Researcher: The target is an enoyl-CoA hydratase from Actinomycetes: MPAVLVERDGEITTLTLHRPDALNTLNVDLVRELTDALDAVDEDPGCRVVILTGSGRAFCAGLDLNGYDDDDLDAEQGGVIPMFERQQDIAGLALRLHGLRQPVITAVNGPAAGGGLALVCASDIRIGSTSSVYAVGFIRAGFSACDIGVSWLLPRLVGTGRAHELMLTGRKFTAVEAERYGLLVDLAEPEELLERARSTARAILANPPLSVELTKVGMWAAVESDSFSATVEFENRQQMITAMTEDRGEATAAFLEKRAPRYRRR

The starting binder is a nanobody: QLQLVESGGGLVQAGGSLRLSCTASGSTFNMGWFRQGPGKEREFVASIGVESGSTYYADSVKGRFTISRDNAKNTLYLQMNSLKSEDTAVYYCAALSRGRRQGVNFHWGKGTRVTVSS

Predicted starting complex, target first:
């Protein structure tokens, strides 16, 4: 049974974490399969939006400490290097989500803790089930809360004051709190969560493909920039690219004619 | 590296015509013209899809400028008619090419100066 399900519907790819009996915890198989799925999606010209979700009652309850240790049967010598490589693989998921060519919408169907919360933070848009629960969680397991990109992502999503409180306490917080803090943009009942995510994806699909991709590049570049004027210069250059495209003309024509646009990514 | 070589700029009287050319050294999927007038920011003028032939123009040049392309020569043209003093600018050829990971690379030419005298 695959640990990650990949479902394509038109230009939307849904990636489903699929270890429901283990609360979708990150083991070697899930990390490898999600890595491979994200790499494949990044190169897929037919995929324009990615939805990430979990199967069963949880989104992802964190690292599978038992499964990951058991999968390291050839590390009888013990050592820092195999542990570091496993850490790099896990943290690489956040880097891949953040850097993916397509927008990522995470539909948080249930508990998201530790590494699971890190994946939620690394997406571009977050919608939560009313039954979802969140925890940074790392520090309660005896690790630093600065893991898998959380120390960079969470303050930028909920503000530094709230992020630091969540990271230092490791406390659980509810779907309502997550929305109030700004982690989630929307809440939905469990049975409506995926359709709400698909609706958001369709809103993105109404826009030109290259314009969407450059928007994702630009919004994160702006977050990383220390200079307003340098940011504006970058925006101006990226806007010249969109101005040249056939799809920009189609977007304008379709809007004025009140019809669905037909984009060709050119 | 893809290179864009422009030619055809010069001095012309208001109401006159001028044709700019730009030859690309490699594959592109879109080409166009931008311009930068004295004391102004660089602005879009016109673009053309390489495969489709679809054209787009800035409002300020519609009806006066015609963009076209000779696919066999990999050459982009801008026919500029009914020139106004406001058209005085350095004109830049621009092109879009495919990059790695379905990315898009943007390329500029060195520019060719057009001066419209009254």
């Amino acid at each position: 049974m695959p640990a990650v399900l990949v479902e394509r519907d038109g230009e939307i790819t849904t990636l489903t974490l699929h270890r429901p009996d283990a609360l979708n915890t990150l083991n070697v198989d899930l990390v490898r399969e999600l890595t491979d799925a994200l790499d494949a999606v990044d190169e897929d010209p037919g995929c324009r939006v990615v939805i990430l979700t979990g199967s069963g009652r949880a989104f992802c309850a964190g690292l599978d400490l038992n499964g990951y240790d058991d999968d390291d049967l050839d590390a009888e010598q013990g050592g820092v290097i195999p542990m570091f490589e496993r850490q790099q693989d896990i943290a690489g998921l956040a880097l891949r989500l953040h850097g993916l060519r397509q927008p990522v919408i995470t539909a948080v169907n249930g508990p998201a803790a530790g590494g699971g919360l890190a994946l939620v933070c690394a997406s571009d848009i977050r919608i939560g089930s009313t039954s979802s629960v969140y925890a940074v969680g790392f520090i309660r397991a005896g690790f630093s809360a600065c893991d898998i990109g959380v120390s960079w992502l969470l303050p930028r999503l909920v503000g530094t004051g709230r992020a630091h409180e969540l990271m230092l306490t490791g406390r659980k917080f509810t779907a309502v709190e997550a929305e109030r803090y700004g982690l989630l943009v929307d809440l939905a009942e469990p049975e409506e969560l995926l359709e709400r995510a698909r609706s958001t994806a369709r809103a993105i699909l109404a826009n030109p493909p290259l314009s969407v991709e450059l928007t994702k590049v630009g919004m994160w570049a702006a977050v990383e920039s220390d200079s307003f004027s340098a940011t504006v210069e970058f925006e101006n250059r990226q806007q010249m690219i969109t101005a040249m495209t056939e799809d920009r003309g189609e977007a304008t024509a379709a809007f004025l004619e009140k019809r669905a646009p037909r984009y060709r990514r050119r | 590296q893809l290179q864009l070589v422009e030619s055809g700029g010069g001095l012309v009287q208001a109401g006159g015509s001028l044709r700019l050319s730009c030859t690309a050294s490699g594959s592109t999927f879109n080409m166009g013209w931008f311009r930068q007038g004295p004391g102004k920011e660089r602005e879009f003028v016109a673009s053309i899809g390489v495969e489709s032939g679809s054209t787009y123009y800035a409002d300020s040049v519609k009806g006066r400028f015609t963009i076209s392309r000779d696919n066999a020569k990999n050459t982009l043209y801008l026919q500029m008619n009914s020139l106004k003093s406001e058209d005085t600018a350095v004109y830049y050829c621009a092109a879009l090419s495919r990059g790695r990971r379905q990315g898009v690379n943007f390329h500029w030419g060195k520019g060719t100066r057009v001066t419209v005298s009254s």

How does it sit?

Modeller: Every structure and binding outcome here is computed, not measured. Numbering is sequential along each chain, with no antibody scheme. The binder's Phe34, Leu96, Phe106 and Trp108 cover a hydrophobic helical patch formed by target Met240, Ile241 and Met244. Binder Glu51 pairs with the target's terminal Arg266, while the CDR3 loop reaches target Asp42 and Arg265.

Researcher: With that as the reference, take p.Gly103Arg in CDR3, where the glycine only grazes target Arg265. How does the affinity compare?

Modeller: It is predicted to far outperform the reference, and replaces it. The arginine forms a salt bridge with target Asp42, hydrogen-bonds to the backbone of target Gly99 and lies against target Arg101. These gains apparently outweigh bringing two positive charges together. Binder Gln102 also settles against target Glu43 and Pro45.

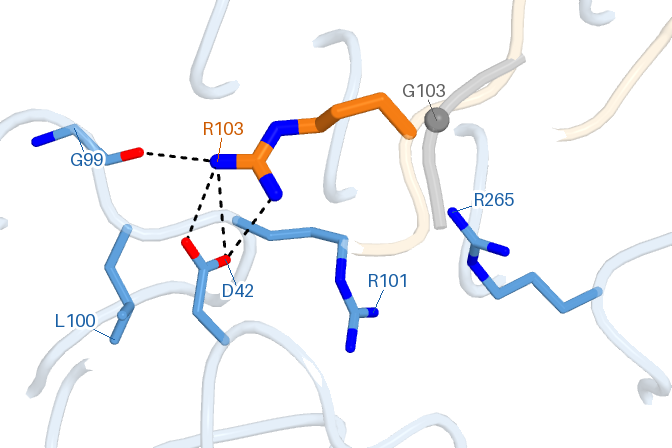
The p.Gly103Arg site, with the old residue gray, the new one orange, and target residues including Asp42, Gly99 and Arg101 blue. Dashes in these pictures mark polar contacts in a single prediction; a bond that most other predictions lack is treated as absent in the text.

Researcher: That Gln102 rests on target Glu43, Pro45 and Arg101. What does p.Gln102Arg do to the interaction?

Modeller: It loosens the modelled interaction, so glutamine stays. Arginine keeps those contacts but sits near target Arg101 and Arg265, where repulsion is the likely cost. Binder Arg98 also loses its hydrogen bond to target Arg265.

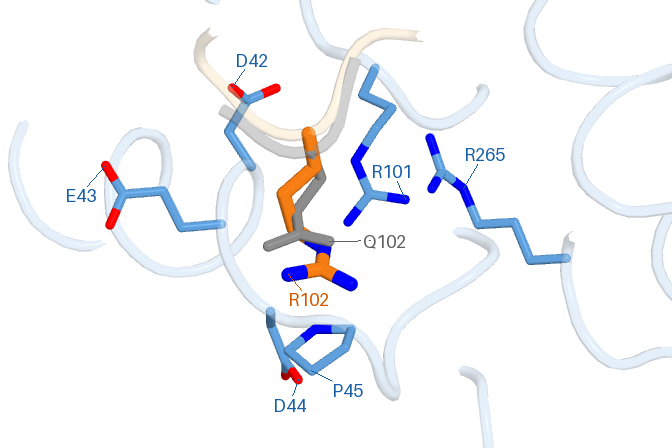
The p.Gln102Arg site with target Glu43, Pro45, Arg101 and Arg265.

Researcher: The binder's own Arg101 forms salt bridges with target Asp39 and Asp42. Does p.Arg101Asn undermine the reference?

Modeller: No, it keeps pace in the predictions, though it is not carried forward. Asparagine hydrogen-bonds to target Asp42 and, through its backbone, to target Arg101, which may offset the lost salt bridges.

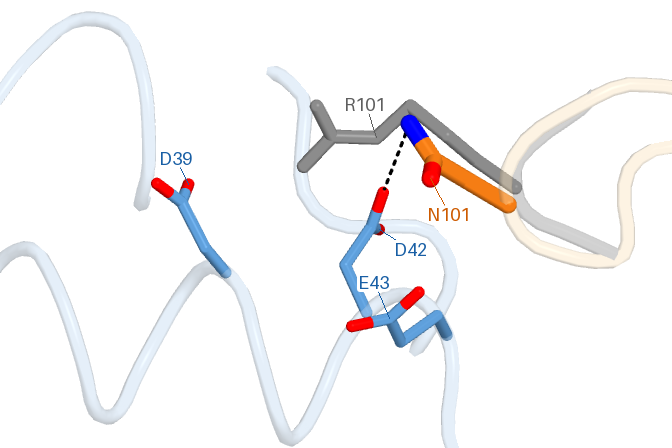
The p.Arg101Asn site with target Asp39, Asp42 and Glu43.

Researcher: Binder Arg103 engages target Asp42, Gly99 and Arg101. How does p.Arg103Asn compare?

Modeller: Its predicted binding falls far short of the reference. The variant cannot be placed reliably, so its contacts are unknown. Plausibly, a short, neutral amide cannot replace arginine's reach and charge.

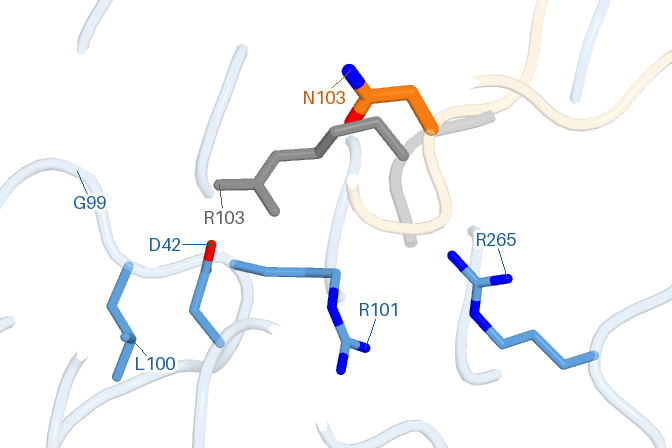
The p.Arg103Asn site with target Asp42, Gly99 and Arg101.

Researcher: In the binder's framework, Ser47 touches target Met244 and hydrogen-bonds to its backbone. Say what p.Ser47Phe does.

Modeller: It tightens the predicted interaction and joins Arg103 in the reference. The ring spreads across target Met244, Thr245 and Glu246. That broader packing seems to repay the lost hydrogen bond, even as binder Phe44 loses contact with target Ala243, and binder Trp108 with target Met240.

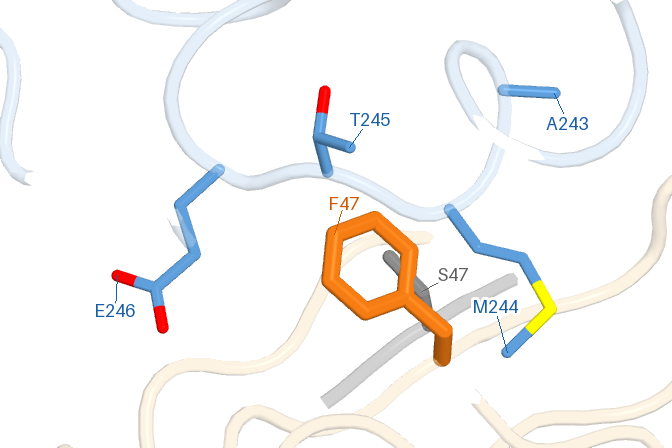
The p.Ser47Phe site with target Met244, Thr245 and Glu246.

Researcher: In this reference, binder Arg103 still bonds to target Asp42 and Gly99. Does p.Arg103Ser undermine binding?

Modeller: Yes, severely, according to the prediction. Serine merely brushes target Arg265, and binder Gln102 slips off target Glu43. A small hydroxyl group probably cannot span the gap to anchor this loop.

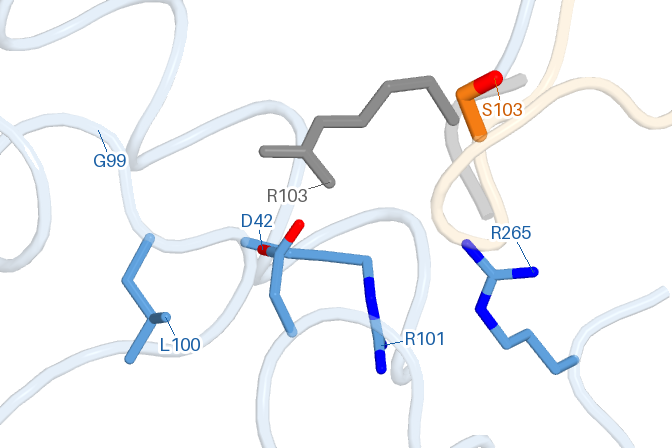
The p.Arg103Ser site with target Asp42, Gly99 and Arg265.

Researcher: The next step, p.Gln102Gly, concerns the side chain lying against target Glu43, Pro45 and Arg101. How does it compare?

Modeller: It falls far below the reference in computed affinity. Only its backbone hydrogen bond to target Arg265 survives. Elsewhere, binder Phe106 leaves target Met244, although binder Trp108 regains target Met240. Glutamine's packing appears to matter, and glycine may also make the loop too flexible.

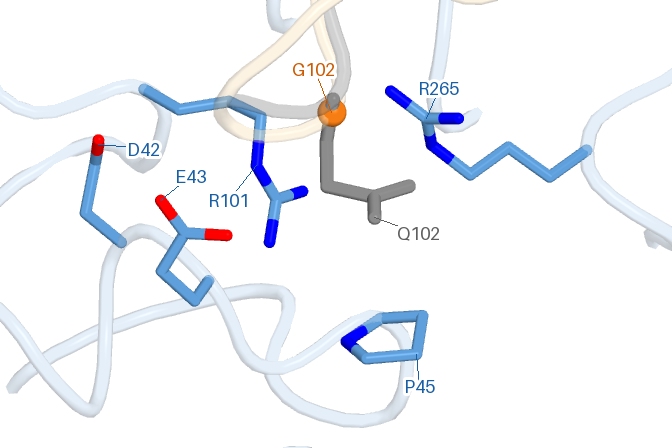
The p.Gln102Gly site with target Glu43, Pro45, Arg101 and Arg265.

Researcher: In CDR1, Phe29 leans on target Arg266. What does p.Phe29Asn do?

Modeller: It loosens the predicted interaction. Asparagine finds no lasting partner, and binder Arg98 loses its bond to target Arg265, though binder Trp108 again meets target Met240. An aromatic face probably suits arginine's flat, charged end better than a small amide does.

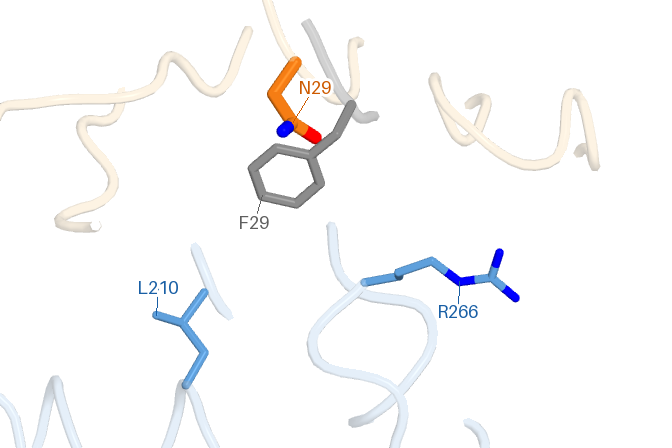
The p.Phe29Asn site with target Leu210 and Arg266.

Researcher: Does p.Phe29Ile, at that same contact with target Arg266, undermine the reference?

Modeller: Yes, the expected loss is large. Isoleucine hardly reaches target Arg266, and binder Arg98 again loses its hydrogen bond. Hydrophobicity alone seems no substitute for the ring. The contacts do not explain why this loss exceeds asparagine's.

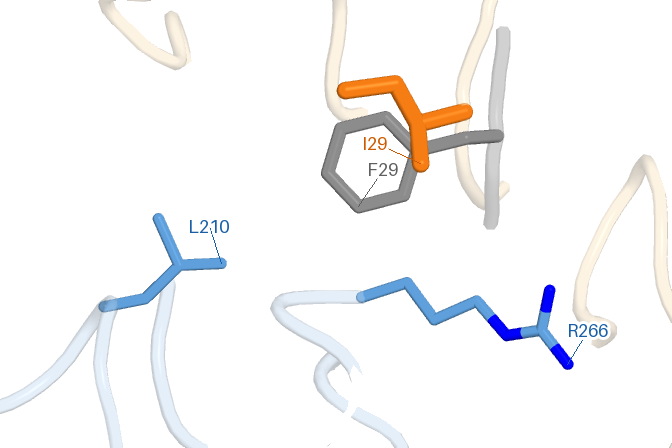
The p.Phe29Ile site with target Leu210 and Arg266.

Researcher: In CDR2, Ser52 hydrogen-bonds to target Glu246. Where does p.Ser52Asp stand against the reference?

Modeller: Far behind it in predicted affinity. The hydrogen bond disappears, and aspartate puts a negative charge beside the glutamate. Trading a donor for a repelling carboxylate is the likely cause.

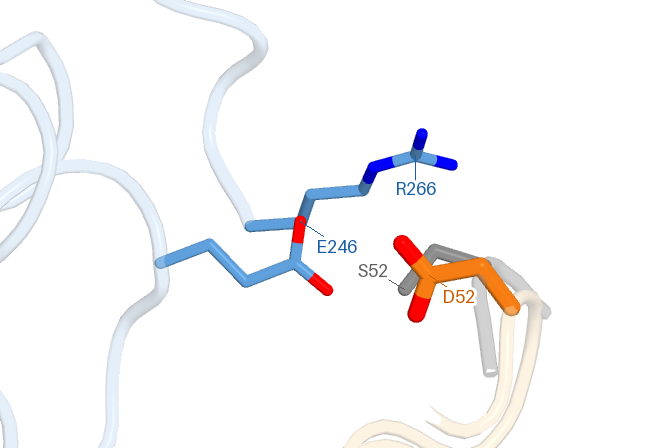
The p.Ser52Asp site with target Glu246 and Arg266.

Researcher: Binder Asn30 hydrogen-bonds to the backbone of target Met244. Say what p.Asn30Gly does.

Modeller: It greatly loosens the modelled interaction, leaving no trustworthy bound arrangement to inspect. Glycine has no side chain to make that bond, which may help position the binder on the hydrophobic patch.

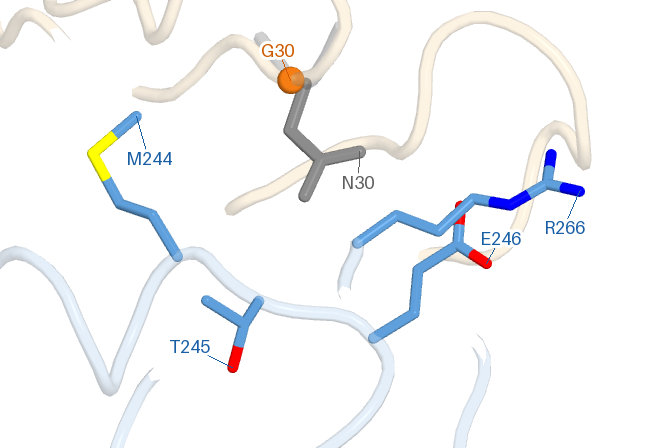
The p.Asn30Gly site with target Met244, Thr245 and Glu246.

Researcher: Back at binder Arg103, the partner of target Asp42 and Gly99, does p.Arg103Gln undermine binding?

Modeller: Yes, predicted binding drops sharply. Glutamine makes neither bond and only skims target Arg265. As asparagine and serine also fare badly, polarity alone looks insufficient: the site seems to need length and positive charge.

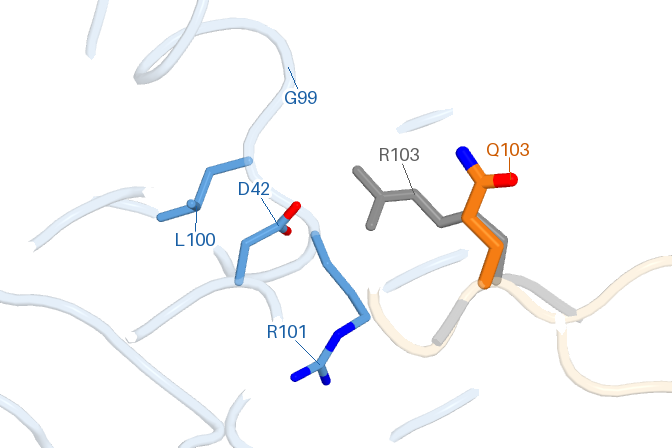
The p.Arg103Gln site with target Asp42, Gly99 and Arg101.

Researcher: The mutation p.Asn30Gln lengthens the side chain bonded to the backbone of target Met244. How does it compare?

Modeller: It is predicted to fall far short of the reference. The bond is lost, leaving glancing contacts with target Met244, Thr245, Glu246 and Arg266. Together with the glycine result, this suggests the amide must sit at just the right distance.

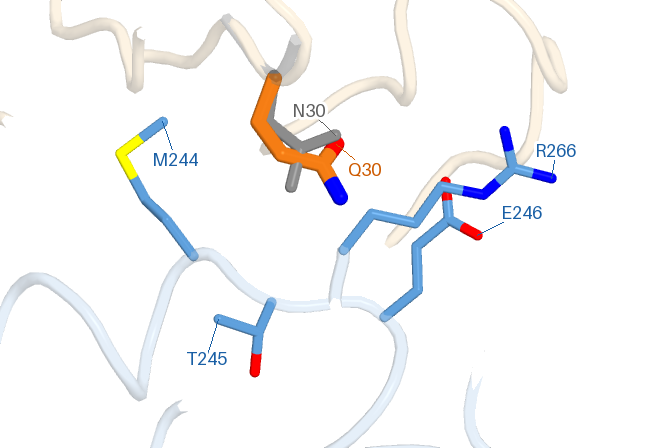
The p.Asn30Gln site with target Met244, Thr245, Glu246 and Arg266.

Researcher: Binder Arg98 hydrogen-bonds to the backbone of target Arg265, close to that residue's positive charge. What does p.Arg98Trp do?

Modeller: It tightens the computed interaction and becomes the reference. Tryptophan gives up the hydrogen bond but nestles against target Leu210, Arg265 and Arg266, while binder Trp108 returns to target Met240. Added packing and relief from repulsion may both contribute.

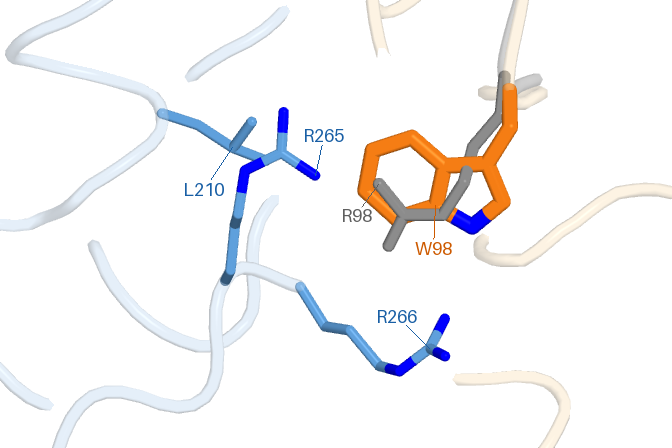
The p.Arg98Trp site with target Leu210, Arg265 and Arg266.

Researcher: Which design ranks highest overall?

Modeller: The one carrying p.Gly103Arg, p.Ser47Phe and p.Arg98Trp. Its interface is confidently modelled, and its predicted binding is far better than the starting design's. Its sequence is: QLQLVESGGGLVQAGGSLRLSCTASGSTFNMGWFRQGPGKEREFVAFIGVESGSTYYADSVKGRFTISRDNAKNTLYLQMNSLKSEDTAVYYCAALSWGRRQRVNFHWGKGTRVTVSS

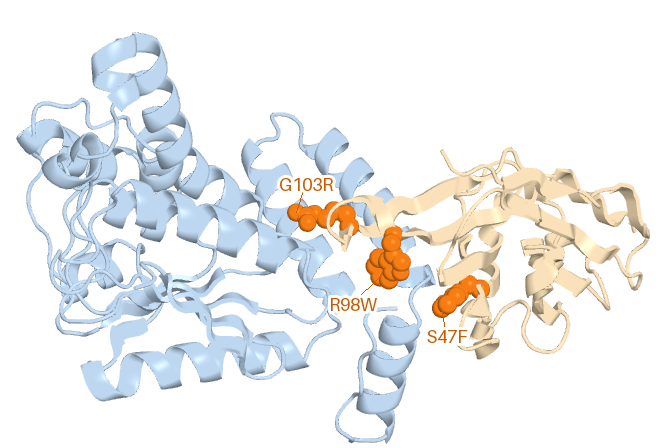
The whole final complex, with the target pale blue, the binder pale orange and side chains that differ from the start as orange spheres.

Researcher: So what does this target want from a binder?

Modeller: The predictions favor hydrophobic cover over target Met240, Ile241 and Met244, extended by an aromatic ring at binder position 47. Around the target's terminal arginines, they favor the rings of binder Phe29 and Trp98. Binder Arg103 supplies a long, positive side chain for target Asp42 and the Gly99 backbone, with neutral binder Gln102 packing alongside. Short hydrogen-bond donors complete the fit: binder Asn30 for the backbone of target Met244, and binder Ser52 for target Glu246.

On the binder, position 101 tolerates asparagine. The predictions argue against shorter, neutral residues at 103, arginine or glycine at 102, losing the ring at 29, removing or lengthening the side chain at 30, and negative charge at 52.